The target is thioredoxin, a small protein that reduces disulfide bonds in other proteins. The site takes in its N-terminal loop, parts of two helices, and a strand with the loops nearby. The binder is a nanobody, numbered sequentially along its chain rather than by an antibody scheme.

Target sequence: MTTTHSIPVVDDDHFTAEVLEAERPVLVDFTAAWCPPCRMMKPVLEELAAERDDLAIVQVDVEDSTITAARYGVLSMPTFILFRGGAPVTQLVGARPKRRLERELDAVL

Starting nanobody: QLQLVESGGGLVQAGGSMRLSCAASRNLINFYAGWHRQAPGKQRELVAKIWLRRPDYADSVKGRFTISRDNTKNTVYLQMNSLKVEDTAVYYCAAHVIGQEEDYWGQGTQVTVSS

Co-folded model of the target and the binder:
Amino acid sequence: MTTTHSIPVVDDDHFTAEVLEAERPVLVDFTAAWCPPCRMMKPVLEELAAERDDLAIVQVDVEDSTITAARYGVLSMPTFILFRGGAPVTQLVGARPKRRLERELDAVL
Amino acid sequence: QLQLVESGGGLVQAGGSMRLSCAASRNLINFYAGWHRQAPGKQRELVAKIWLRRPDYADSVKGRFTISRDNTKNTVYLQMNSLKVEDTAVYYCAAHVIGQEEDYWGQGTQVTVSS
């Protein structure tokens, strides 16, 4: 039985509606399948999604969604960008422990 | 813990419309949410699911049913149009936490479509 659902992936076609026009802040994990540090962050993001209701958590695959990755200047993975009101409000480059990511998010939320 | 309560079921003539509601006890922002149904003598089947604003439907209901959600009211809806007798079933609201194995289910609401 496979009842586990992965963190949703948002592509170029859905980014405006699902991230920029969202009513709540959205944390976007810019990620790639070949990226070992990105895979290490998966359980961290899943824990945050289960614990928090003040932001949505989604992923953008930079190889599939090249327009969005280019628009926000994503040069290395993972890169986390918190969007609020249609604008990026913080950008965090690189994998980090859950505790550190939480502090960084709480500082701007 | 998440509690789900369905409402809106009842009796409707074939060709008619009905809207089901599912009230959640907490915000569903990081949940997949959906509707399942179980007809007499059949297995429970997925009808529709939604993540953020992106719906997905079983083939048998595409074009007739619309799933939506209102996160300000912690509510998921199923608009059912052009109802058929074969849509008769108990409809269950379900939610699933991202990255977890747990599913949450409502008690179900009966939908009966008469010819």

Every structure and every effect on binding here is computed, not measured. Each variant is made from the working design, the best so far, and compared with it.

Q: Should we expect I98T with G99N to boost binding?

A: No, expect a decline. In the starting CDR3, I98 rests against target I7, P8 and A49, while G99 makes a backbone-to-backbone hydrogen bond with target H5. The variant cannot be placed reliably on the target. Threonine offers less hydrophobic surface, and asparagine allows less backbone freedom than glycine, so either substitution could be responsible.

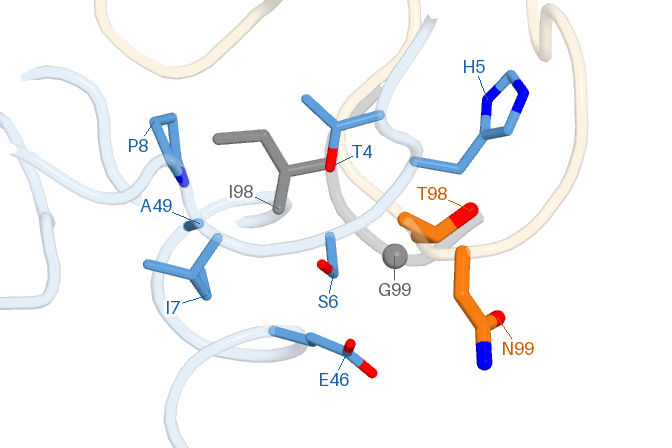
I98T and G99N near target H5, I7, P8 and A49, with old side chains gray, new ones orange and target residues blue. Each close-up shows one of several predicted models, with close polar atoms joined by dashes; the description keeps to bonds found in a majority of the models.

Q: Do W51F and D103P make the association less stable?

A: No, it is predicted to become far more stable. In CDR2, W51 lies against target P8 and V58, whereas F51 only grazes target P8 and E18. In CDR3, proline gives up the contact D103 makes with target T3. Binder L52 now reaches target V58, and binder R53 gains packing and a backbone hydrogen bond with target E18, although binder N30 and R54 lose hydrogen bonds to target A49 and H14, respectively. A smaller ring may let CDR2 settle closer, or proline may stiffen CDR3; we cannot separate the two. Both substitutions enter the working design.

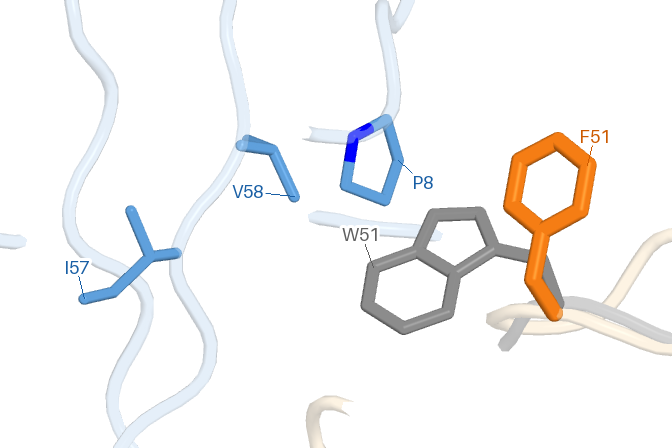
W51F beside target P8, I57 and V58.

Q: Which direction does binding move with I98W?

A: Downward, by prediction. Binder I98 sits among target I7, P8, E46 and A49. Tryptophan keeps those neighbors and adds target H5, S6 and I57, but binder Y32 loses target P8, and binder R53 loses its hold on target E18. The large ring seems to win local contact by disturbing the fit elsewhere.

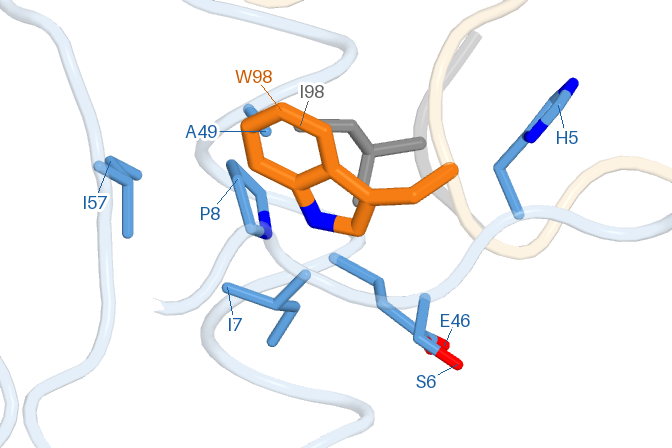
I98W among target H5, S6, I7, P8, E46, A49 and I57.

Q: In your opinion, does G99R push affinity up or down?

A: Predicted affinity goes down, and sharply. Arginine keeps the backbone bond to target H5 and adds packing and a salt bridge with target E46. Meanwhile binder Y32 and I98 come off target P8, and binder R26 loses its hydrogen bond to target A50. Making room for a long side chain may cost more than the charge pair returns.

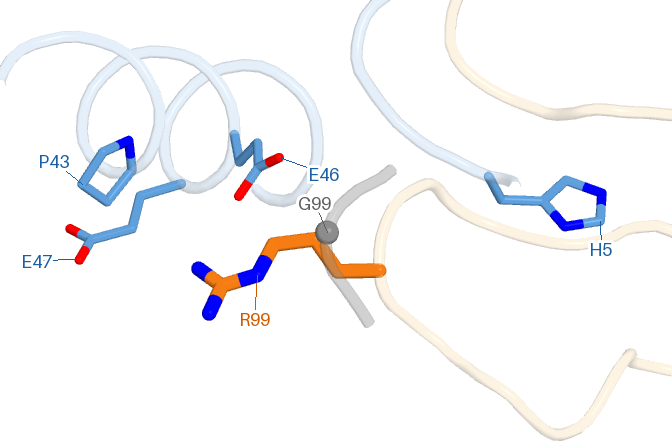
G99R with target H5, P43, E46 and E47.

Q: Can you tell me whether R26E with Q100N makes this a weaker binder?

A: Yes, a weaker binder is predicted. In CDR1, R26 donates a hydrogen bond to the backbone of target A50; glutamate cannot, and finds no lasting contact. Its charge may also sit poorly near target E51 and D53. Binder position 100 only brushes the target with either side chain. CDR2 loses contacts with target V58 and E18, while binder K49 and R54 gain hydrogen bonds to target T2 and H14. Neither substitution is tested alone.

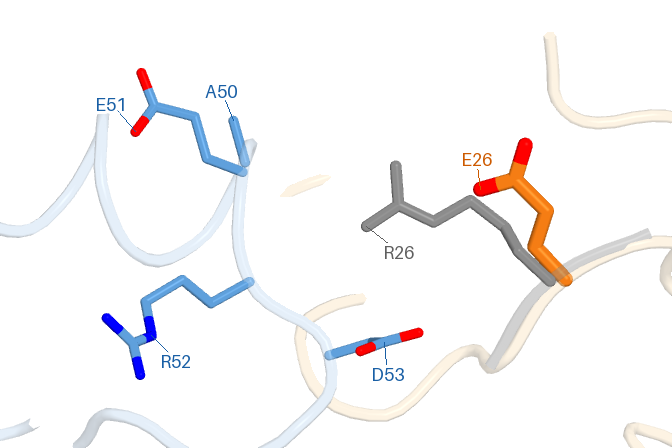
R26E near target A50, E51, R52 and D53.

Q: Is N30W likely to boost binding?

A: No, expect a steep decline. Binder N30, in CDR1, touches target A49 and hydrogen-bonds to the backbone of target R52, L55 and I57. With tryptophan, no trustworthy bound arrangement emerges. A small amide can both donate and accept hydrogen bonds in a tight space, which a bulky indole presumably cannot imitate.

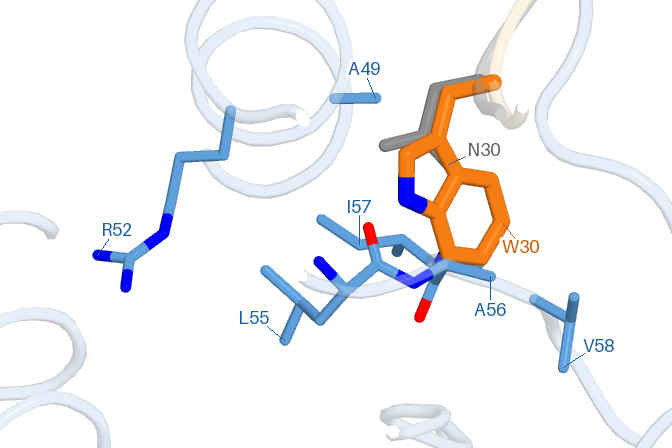
N30W laid onto the earlier design's pose, near target A49, R52, L55 and I57.

Q: Do Y32V and H96A make the association less stable?

A: Yes, the modelled association is less stable. Binder Y32, in CDR1, lies along target T4, H5 and P8 and hydrogen-bonds to the backbone of target S6; valine retains only the H5 contact. Binder H96, in CDR3, both presses against and hydrogen-bonds to target H5, which alanine scarcely reaches. Both substitutions thin the contact with the target's N-terminal loop.

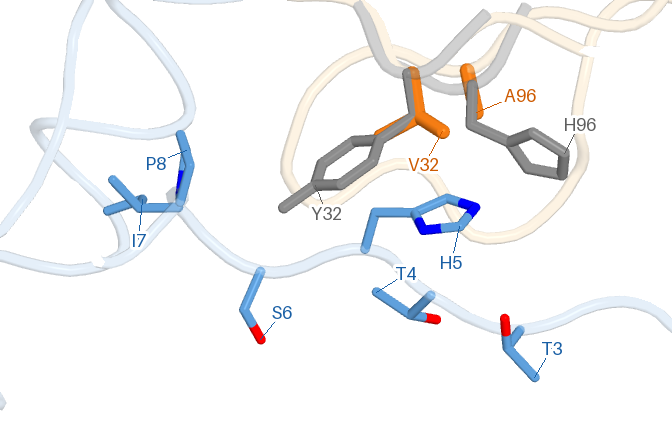
Y32V and H96A along the target loop from T3 to P8.

Q: Which way does binding move with Y32V alone?

A: Predicted binding moves downward. Valine again touches only target H5, giving up target T4, P8 and the bond to S6. This substitution is therefore enough to do harm with binder H96 intact, probably because valine has neither the reach of the ring nor its hydroxyl.

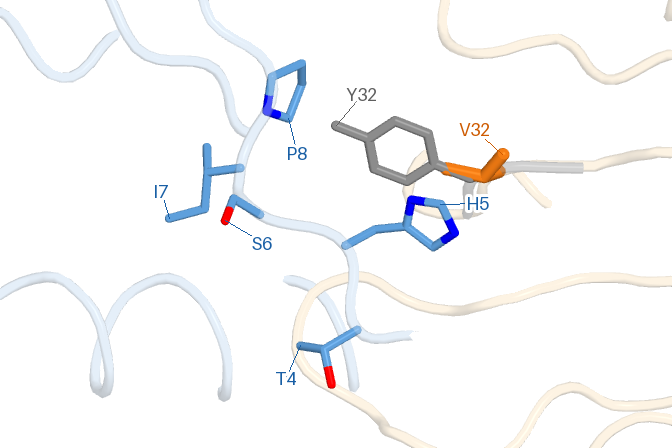
Y32V beside target T4, H5, S6, I7 and P8.

Q: What is your view: does V97L push affinity up or down?

A: Up, as computed. Both side chains at this CDR3 position rest on target A50, in a helix, and binder Y32 loses its contact with target P8. Leucine's extra carbon may cover the alanine's methyl group better, though the contacts alone do not explain the gain. V97L joins the working design.

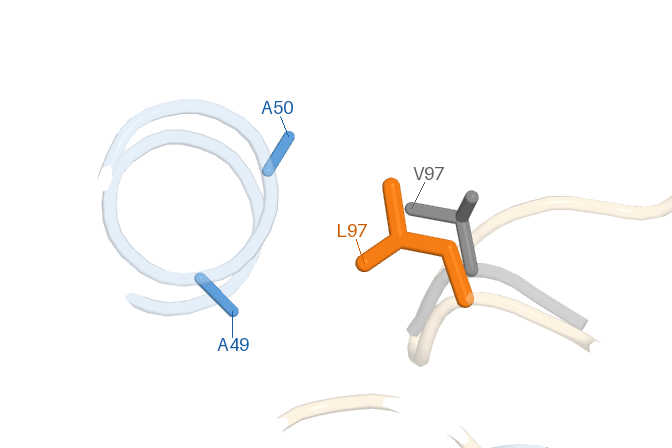
V97L next to target A49 and A50.

Q: I wonder, does P55T make this a weaker binder?

A: Not weaker; it is predicted to be stronger. Neither proline nor threonine at this CDR2 position keeps any contact with the target, so the contacts offer no explanation. Releasing proline's backbone constraint might help the preceding binder residues, L52 to R54, sit comfortably. P55T is carried forward.

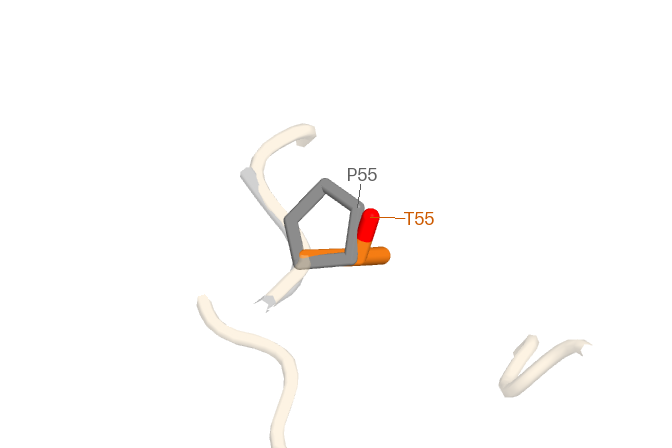
P55T, with no target residue close enough to be drawn.

Q: Should we expect a boost from Y32V with I98L?

A: No, expect a large decline. In the working design, Y32 engages target T4, H5 and S6, and I98 covers target I7, P8 and A49. The variant's placement is too uncertain to read new contacts. Altering both grips on the same loop may compound the damage, but the separate effect of leucine is unknown.

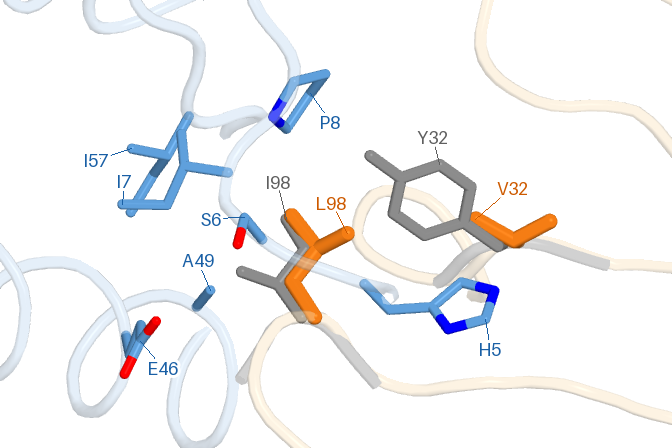
I98L and Y32V near target H5, S6, I7, P8 and A49.

Q: Does L97F make the association less stable?

A: Yes, much less stable in the prediction. Phenylalanine contacts target A50 just as leucine does, so the contacts do not account for the drop. Since leucine outranks both valine and phenylalanine, a reasonable inference is that this spot suits a medium, flexible side chain, with valine too short and a rigid ring too bulky.

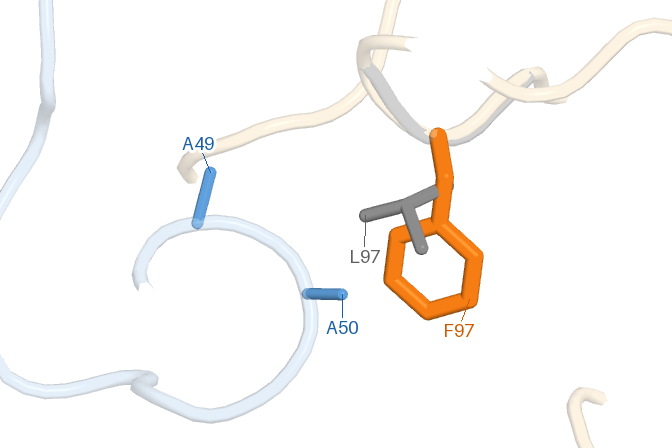
L97F next to target A49 and A50.

Q: Which direction does binding move with G99R, now that the binder carries L97 and T55?

A: Far downward, by prediction. Arginine again pairs with target E46 and preserves the backbone bond to target H5, and binder N30 gains a hydrogen bond to target A49. Yet binder I98 loses target P8, as it does in the earlier G99R variant. The repetition suggests that glycine helps its neighbor seat properly.

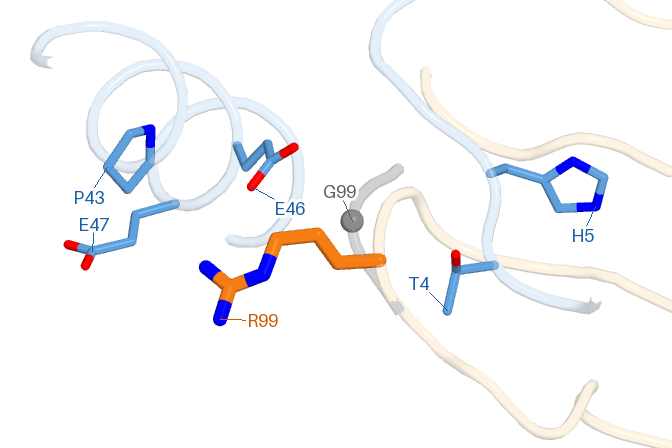
G99R with target T4, H5, P43, E46 and E47.

Q: Would you say Y32W with R53S pushes affinity up or down?

A: Computed affinity goes down a long way. Tryptophan only skims target T4 and S6, without tyrosine's packing or hydrogen bond. Serine still hydrogen-bonds to target E18, but lacks arginine's packing there and its bond to the backbone of target E21. Binder L52 also leaves target P8 and V58, and binder R54 leaves target H14. With both CDR1 and CDR2 affected, we cannot apportion the loss.

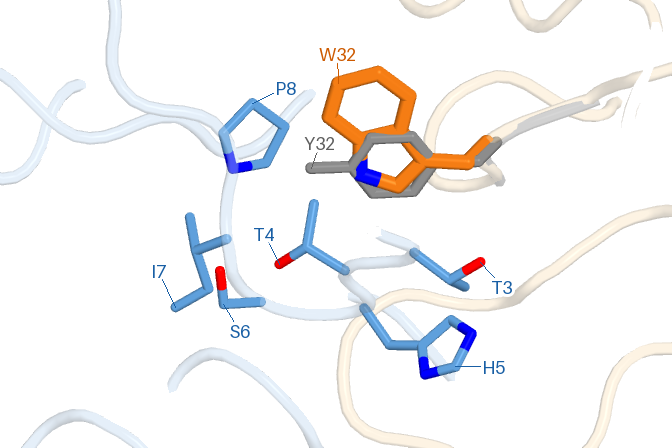
Y32W along the target loop from T3 to P8.

Q: Might you tell me whether N30W weakens the present working design?

A: Yes, it is predicted to be a far weaker binder. Binder N30 still bonds to the backbone of target R52, L55 and I57, and the tryptophan variant again has no dependable position on the target. Gains elsewhere apparently do not make the small amide dispensable.

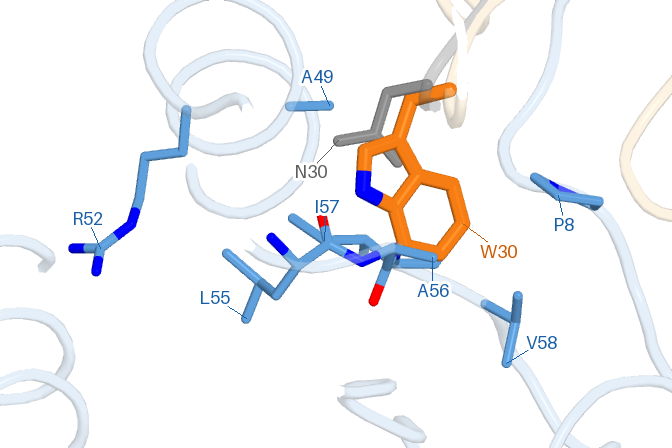
N30W laid onto the earlier design's pose, near target P8, A49, R52, L55 and I57.

Q: Should we expect Y32L to boost binding?

A: No, a decline is expected. Like valine, leucine touches target H5 but misses target T4 and the backbone of S6. Binder I98 picks up contact with target H5, while binder H96 loses its hydrogen bond to that residue. Hydrophobic bulk alone seems a poor replacement for a flat ring tipped with a hydroxyl.

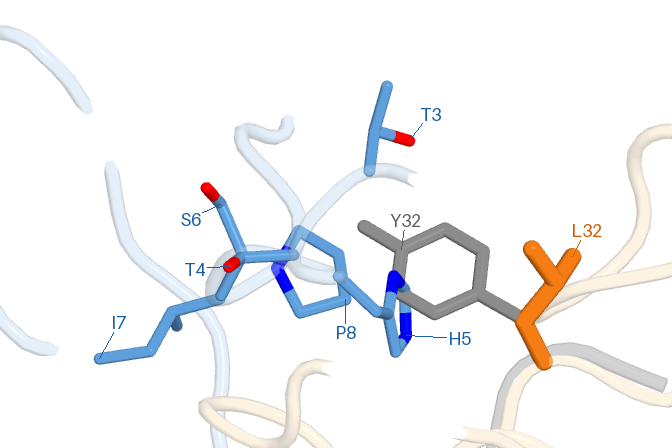
Y32L beside the target loop from T3 to P8.

Q: Do F51Y and R54A make the association less stable?

A: Yes, the modelled complex is far less stable. Where F51 hardly reaches the target, tyrosine meets target P8 and hydrogen-bonds to the backbone of target I57. Alanine, however, gives up R54's salt bridge with target E18, its packing on target H14 and its bond to the backbone of target V9. Binder R26 and R53 lose contacts too. Losing the arginine is a plausible cause, but tyrosine may contribute.

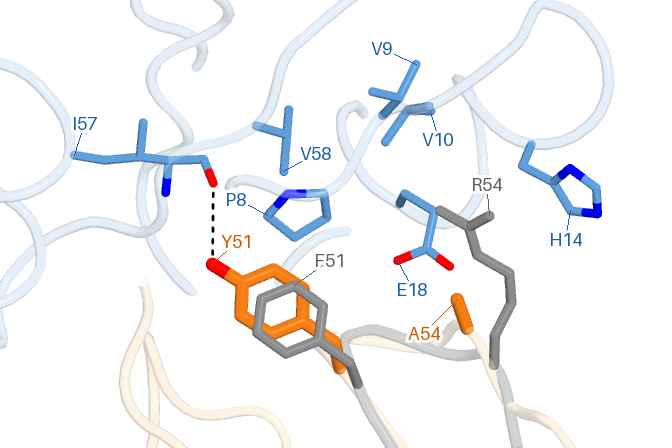
R54A and F51Y near target P8, V9, H14, E18 and I57.

Q: Which way does binding move with R54L?

A: Steeply downward, as predicted. Leucine lies against target H14 and E18 but can form neither the salt bridge nor the bond to target V9. Binder R26 also loses target A50 and D53, and binder L52 loses target P8. This position appears to need arginine's charged, hydrogen-bonding tip as well as its packing.

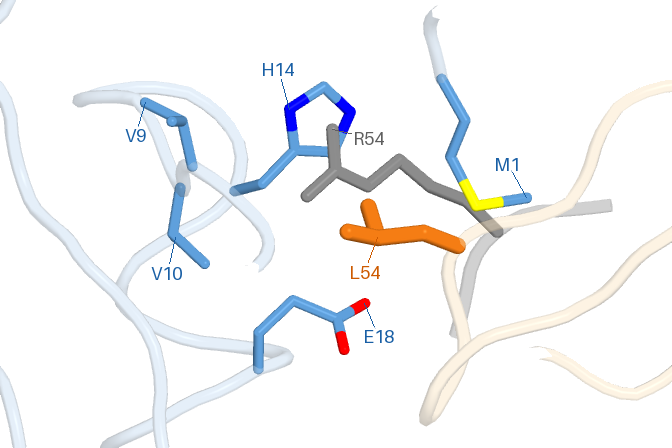
R54L near target V9, V10, H14 and E18.

The best design overall carries W51F, P55T, V97L and D103P. It is predicted to bind far better than the start, and its interface is modelled with confidence.

Final sequence: QLQLVESGGGLVQAGGSMRLSCAASRNLINFYAGWHRQAPGKQRELVAKIFLRRTDYADSVKGRFTISRDNTKNTVYLQMNSLKVEDTAVYYCAAHLIGQEEPYWGQGTQVTVSS

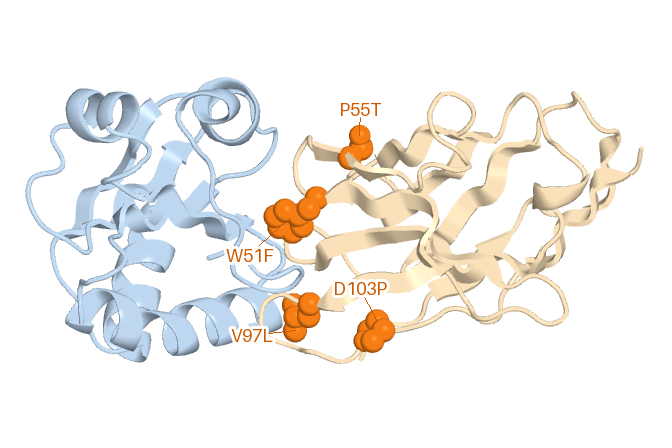
The whole final complex, with the target pale blue, the binder pale orange and the side chains that differ from the start as orange spheres.

What, then, does this thioredoxin want from a binder? Along its N-terminal loop, the predictions favor a tyrosine at binder position 32 to reach the backbone of target S6, an isoleucine at 98 against target I7, P8 and A49, and a glycine at 99, which joins binder H96 in bonding to target H5. Around target A49 to I57, they favor the small amide of binder N30 and a medium aliphatic side chain, leucine, at binder position 97. Binder N27 and I29 add packing there, and binder R26 pairs with target D53.

At the helix bearing target H14 and E18, the predictions favor arginine at binder position 54, supported by binder L52 and R53. They also favor binder T55 and the pairing of F51 with P103, although these make little or no contact. They argue against tryptophan at binder positions 30 and 98, phenylalanine at 97, arginine at 99, and aliphatic replacements at 32 or 54. Be wary of a larger side chain that gains contacts of its own while its neighbors lose theirs.